# A nanobody meets the glycine cleavage H-protein

Our target is the glycine cleavage H-protein of Aerococcus: MEKVYTDNGLWLTQTADKQVIIGLSKAGQEEFGDISFINYLVDQDLVAGEAFVSIEAEKAVTDILAPLSGKLVGKNEKAEGTPTDLNSDKDNLNWLVAVEPSSAFDPTTFKPEETK

Our starting binder is this nanobody: QVQLVESGGGSVQAGGSLRLSCAASGSTLDDYTIGWFRQAPGKEREGVAALLVEYEIPYYANSVKGRFTVSLDNAKNTVYLQMNSLKPEDTALYYCAAGRKVKIGEIRPSAFDYWGQGTQVTVSA

This is the structural model for those sequences.
Amino acid sequence: MEKVYTDNGLWLTQTADKQVIIGLSKAGQEEFGDISFINYLVDQDLVAGEAFVSIEAEKAVTDILAPLSGKLVGKNEKAEGTPTDLNSDKDNLNWLVAVEPSSAFDPTTFKPEETK
Amino acid sequence: QVQLVESGGGSVQAGGSLRLSCAASGSTLDDYTIGWFRQAPGKEREGVAALLVEYEIPYYANSVKGRFTVSLDNAKNTVYLQMNSLKPEDTALYYCAAGRKVKIGEIRPSAFDYWGQGTQVTVSA
Repeated sequence: MEKVYTDNGLWLTQTADKQVIIGLSKAGQEEFGDISFINYLVDQDLVAGEAFVSIEAEKAVTDILAPLSGKLVGKNEKAEGTPTDLNSDKDNLNWLVAVEPSSAFDPTTFKPEETK
Repeated sequence: QVQLVESGGGSVQAGGSLRLSCAASGSTLDDYTIGWFRQAPGKEREGVAALLVEYEIPYYANSVKGRFTVSLDNAKNTVYLQMNSLKPEDTALYYCAAGRKVKIGEIRPSAFDYWGQGTQVTVSA
């Protein structure tokens, strides 16, 4: 599935098994700058509109709000040890979480293209 | 279609390390989840780790979390299982397997379609 985007600097994509991978978009990387620290605020569940991760970066410390609700099935633990991975243009470095959404993922509620 | 060959097994003392390789031919791995499984004598085959190759998202069974790491060398079409801090209870025949579009967190053998022949790992006390 093609990526969709949020206004707060995330990309999302759905796997064939309807799980959702969420990562840091190019717009998010540009807004935050160089990332020096990431701290996951959740272990088991995402709740839409609640913070799930805290990013310390050149321009700010930001708590990023979850774009959907669901069960957390993966975290990018490598990025906790190597936060600069999150500034990469490669999806397998800049991803944040993988989620089993609590309701069917609707890509039409997200942006089809990244905005500045 | 895809063929898988494991290598890297052997004997090691407890606390040691081994790296297993799962080399694929006949297809690239991008469309697959690669799982690592093991079977000790008299026990059922159990999943220990998996990698959703497209995104390189790993999953680990609780019994190996923190000790085992799965990784991809895309140029060699090969998935690795790095096994550290090995224990005698890790002794088993280790298999790699491929399944198309296997969901993140799934490590049941029935979810995987293509299997290697296995490589033996023996950890002595």

We number residues sequentially along each chain, without an antibody numbering scheme. Nothing here is measured: every structure and every effect on binding is a prediction.

Let's look at the site. The nanobody's CDR2 lies against target Thr13, Ile21, Asn92 and Trp95. Its CDR3 meets target Ala16, Asp17, Gln19, Val73 and Glu100. Each variant makes one edit to the working design, our best so far, and is compared with it.

## CDR3 and the neighbouring Tyr55

We begin with K101R, in CDR3, where the binder's lysine rests against target Ala16. With K101R in place, predicted binding stays level. Arginine touches the same alanine, so one long, positive side chain seems to serve as well as the other. We keep the lysine.

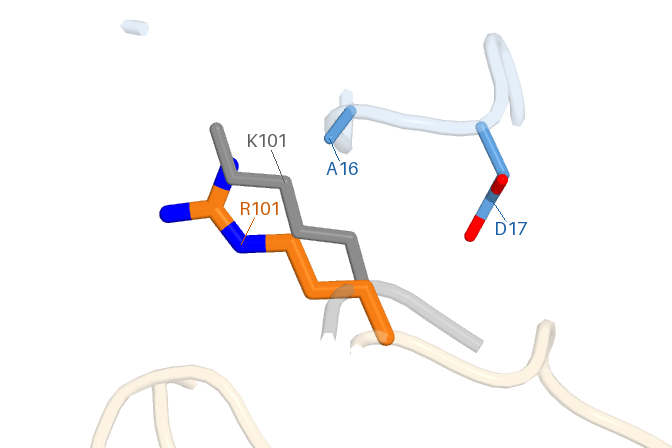
K101R beside target Ala16 and Asp17, with the old side chain gray, the new one orange and target residues blue. Dashes in these pictures mark polar contacts in a single prediction; only those that persist from model to model count as bonds in the text.

Two residues along comes K103V. Binder Lys103 touches target Asp17, hydrogen-bonds to it through the backbone, and forms a salt bridge with target Glu100. In our computational screen, K103V is predicted to weaken binding sharply. The complex can no longer be modelled reliably. Valine has neither the reach nor the charge for the salt bridge, a likely cause, and lysine stays.

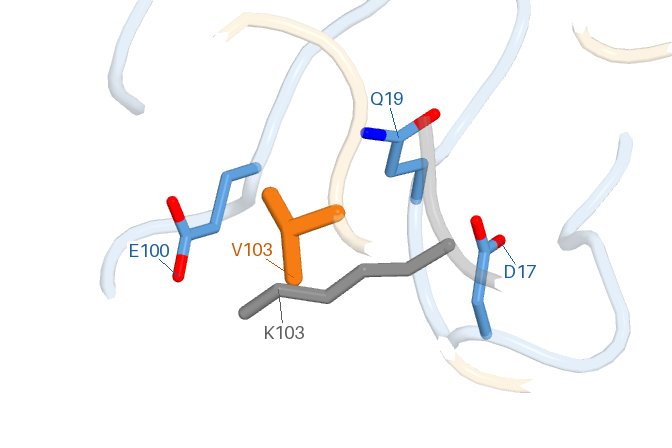
K103V with target Asp17, Gln19 and Glu100.

Over in CDR2 we have Y55W, replacing a tyrosine that lies against target Thr13 and Ile21. Under this variant, interaction with the target is expected to be essentially unaffected. Tryptophan keeps both contacts and adds target Trp11 and Asp91. There is apparently room for a larger ring, but extra contact need not bring a benefit. We stay with tyrosine.

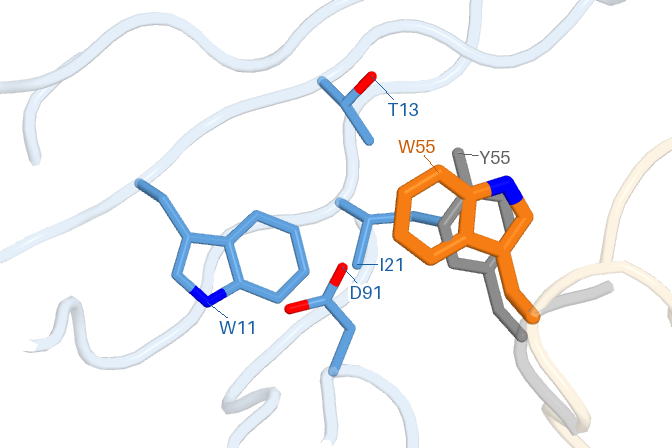
Y55W among target Trp11, Thr13, Ile21 and Asp91.

K103Y returns us to the lysine that meets target Asp17 and Glu100. The predicted outcome is a large loss of binding, with no dependable placement of the nanobody. Tyrosine is longer than valine and can donate a hydrogen bond, but it is neutral, which again points to the missing charge. We set it aside.

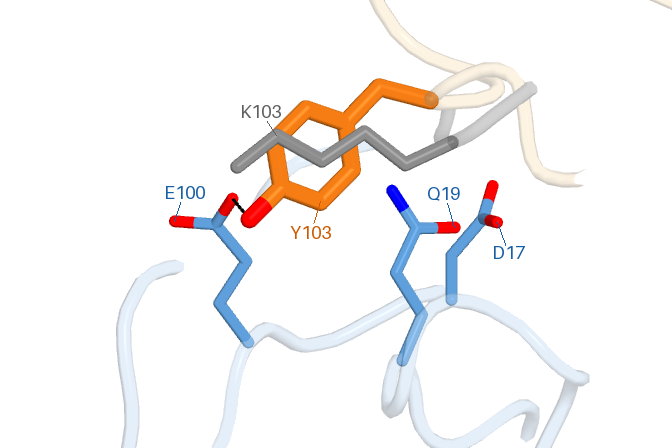
K103Y with target Asp17, Gln19 and Glu100.

Next door is I104T. Binder Ile104 nestles against target Gln19 and Val73, with a backbone hydrogen bond to Gln19. Versus the working design, I104T is predicted to bind far worse, and its position on the target is uncertain. Threonine branches like isoleucine but is smaller and polar, so it probably covers Val73 poorly. The starting sequence remains our working design.

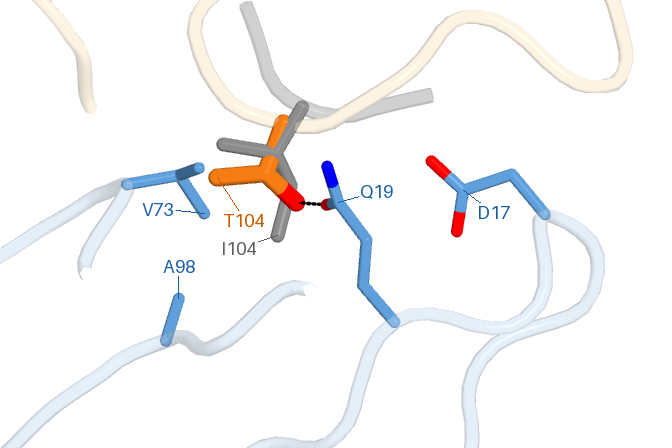
I104T near target Asp17, Gln19, Val73 and Ala98.

## Around the target's Ile21

Now consider I57M, in CDR2, where the binder's isoleucine sits on target Ile21 and Trp95. For this variant, the predicted affinity improves. Methionine holds both contacts and also reaches target Ala98. Its longer, unbranched chain plausibly follows this hydrophobic surface more closely. The neighbours adjust too: binder Ile104 gains target Ile21, while binder Tyr55 exchanges Thr13 for Asp91. We carry I57M into the working design.

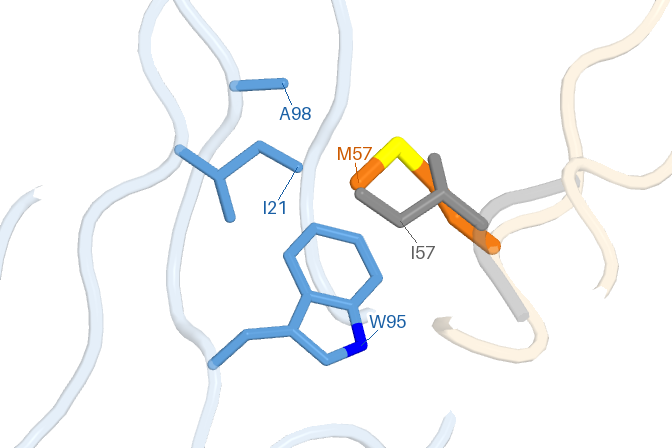
I57M against target Ile21, Trp95 and Ala98.

I104F edits the binder isoleucine that now touches target Gln19, Ile21 and Val73. With I104F in place, modelled binding falls. The backbone hydrogen bond to Gln19 survives, but the ring leaves those packing partners for target Trp95 and Ala98. Binder Lys65 gains a salt bridge with target Glu77, yet CDR2 suffers: Met57 loses Ala98, Tyr55 loses Asp91, and Glu56 loses its hydrogen bond to Asn92. The ring may be crowding CDR2, and we keep isoleucine.

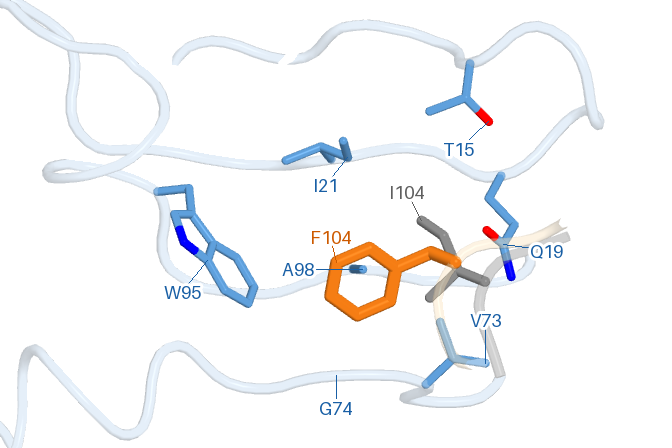
I104F with target residues including Gln19, Ile21, Val73, Trp95 and Ala98.

Then comes Y55R, at the binder tyrosine now lying against target Ile21 and Asp91. The calculations predict much weaker binding and give no trustworthy arrangement of the pair. You might expect arginine to suit a nearby aspartate, but giving up a flat ring beside Ile21 probably costs more. Tyrosine stays.

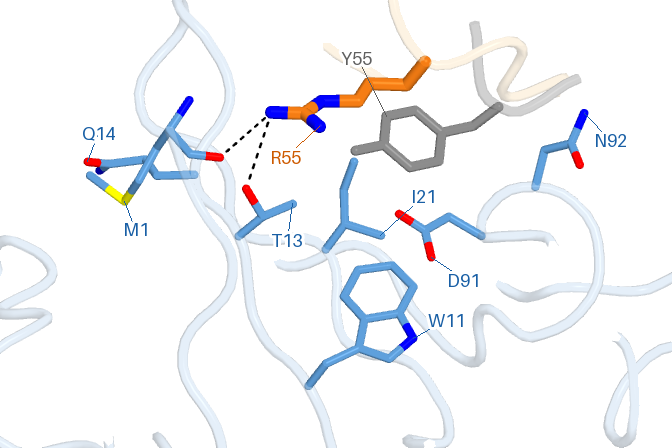
Y55R with target residues including Trp11, Thr13, Ile21, Asp91 and Asn92.

## Between the rim and the centre

E54D shortens a CDR2 glutamate that only grazes target Asn92. Under this variant, the computed interaction is about the same. Aspartate makes similarly slight contact, suggesting that neither acid contributes much. The edit is not carried forward.

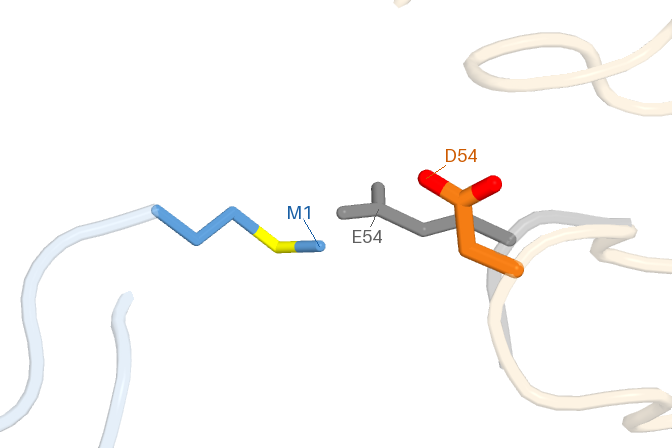
E54D with target Met1.

For K103H, recall the binder's lysine, which now touches target Asp17 and Gln19 and still pairs with Glu100. The predicted outcome is a severe loss of binding, and the docking becomes unreliable. Histidine is shorter and mostly uncharged at neutral pH. Like valine and tyrosine, it probably cannot replace the salt bridge, so we retain lysine.

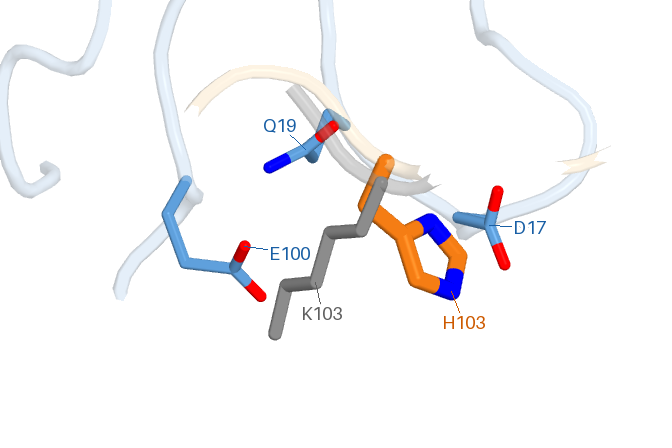
K103H, laid onto the earlier design's pose, with target Asp17, Gln19 and Glu100.

Y55Q again replaces the binder ring beside target Ile21 and Asp91. Versus the working design, it is expected to bind much worse, with no clear binding geometry. Tryptophan is tolerated here while arginine and glutamine are not, so the position seems to need an aromatic face. We leave it as tyrosine.

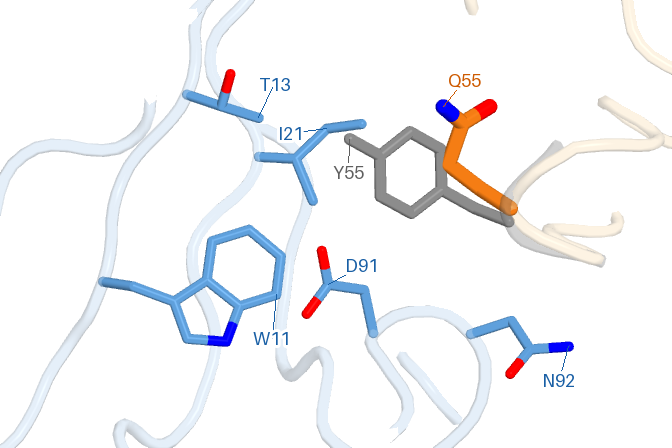
Y55Q, laid onto the earlier design's pose, with target Trp11, Thr13, Ile21, Asp91 and Asn92.

M57Y changes the binder methionine spanning target Ile21, Trp95 and Ala98. For this variant, predicted affinity declines steeply. Tyrosine keeps Trp95 and picks up target Gly74, but loses Ile21 and Ala98. A rigid ring probably cannot settle where the aliphatic chains fit. Methionine stays.

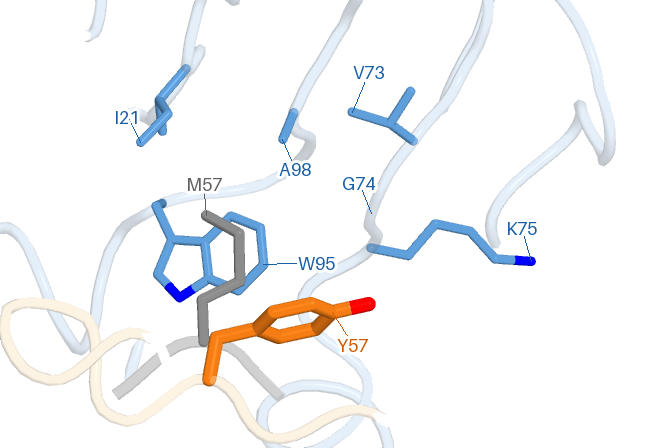
M57Y with target residues including Ile21, Gly74, Trp95 and Ala98.

## The flanks, by Asp17 and Asn92

Back in CDR3, V102K replaces a valine in only glancing contact with target Asp17. With V102K in place, predicted binding drops a long way, and no convincing complex emerges despite the acidic neighbour. So slight a contact does not explain the result, and we keep valine.

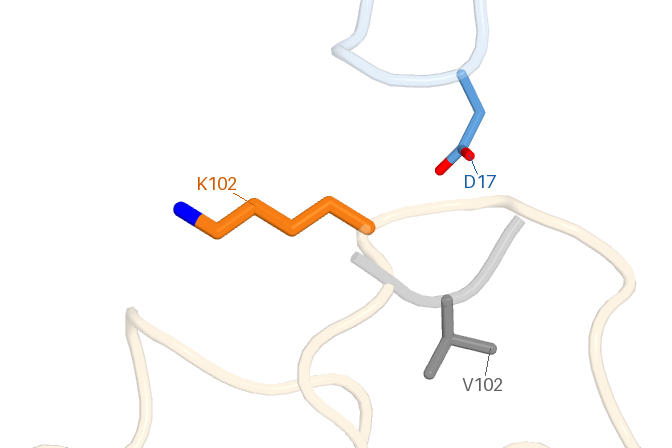
V102K, laid onto the earlier design's pose, near target Asp17.

V102N puts a small, neutral, polar residue in place of that same valine at the edge of target Asp17. Our screen predicts a large weakening, again without a reliable bound structure. Perhaps valine helps shape the loop that presents binder Lys103 and Ile104, though the contacts cannot tell us. Valine remains.

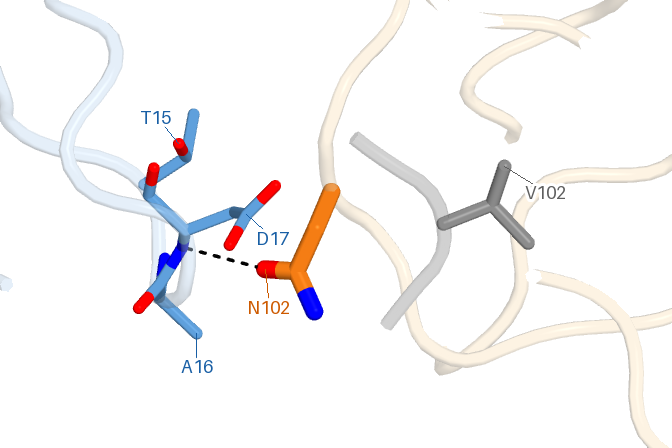
V102N near target Thr15, Ala16 and Asp17.

E54Y puts an aromatic ring where the binder's glutamate just brushes target Asn92. Under this variant, interaction with the target is predicted to be favoured. Tyrosine hydrogen-bonds to target Asp91, lies against Asn92 and makes a backbone hydrogen bond to it. The likely advantage is a ring and a hydrogen-bond donor near an acidic residue, which neither glutamate nor aspartate offers.

The rest of CDR2 shifts as well. Binder Tyr55 trades Asp91 for Asn92, and Met57 trades Ile21 for Gly74. Binder Glu56 loses its hydrogen bond to Asn92 and touches target Lys78. E54Y joins the working design.

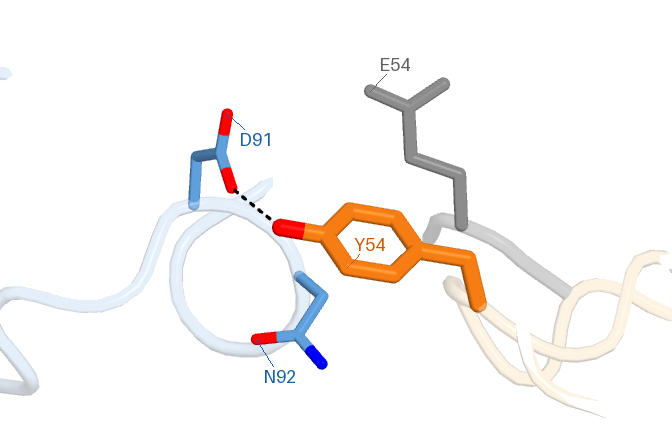
E54Y with target Asp91 and Asn92.

## The whole interface

Our best design combines I57M and E54Y. It has a confidently modelled interface and is predicted to bind far better than the start.

Here is its sequence: QVQLVESGGGSVQAGGSLRLSCAASGSTLDDYTIGWFRQAPGKEREGVAALLVYYEMPYYANSVKGRFTVSLDNAKNTVYLQMNSLKPEDTALYYCAAGRKVKIGEIRPSAFDYWGQGTQVTVSA

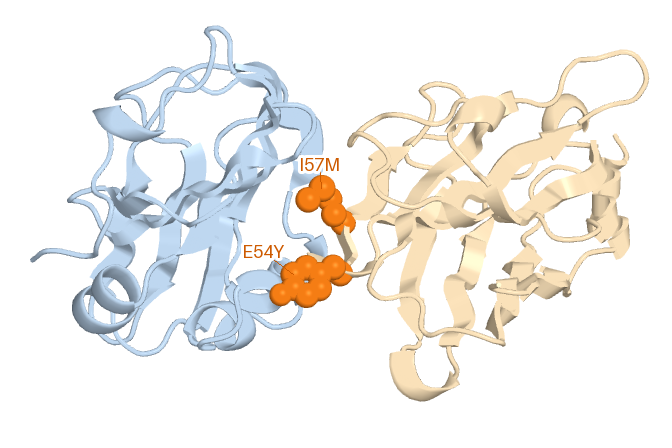
The final complex, with the target pale blue, the binder pale orange and the side chains that differ from the start as orange spheres.

So what does this target want? In CDR2, the predictions favour tyrosine at binder position 54, engaging target Asp91 and Asn92. They favour an aromatic ring at 55, which in the final model meets target Ile21, Asn92 and Trp95. At 57 they prefer flexible, hydrophobic methionine, over target Gly74, Trp95 and Ala98.

In CDR3, they favour lysine at 103 to pair with target Glu100, and isoleucine at 104 against target Gln19 and Val73. Valine is best kept at 102, while 101 accepts lysine or arginine.

They argue against polar residues at 102 and 104, uncharged ones at 103, removing the ring at 55, and placing rings at 57 or 104.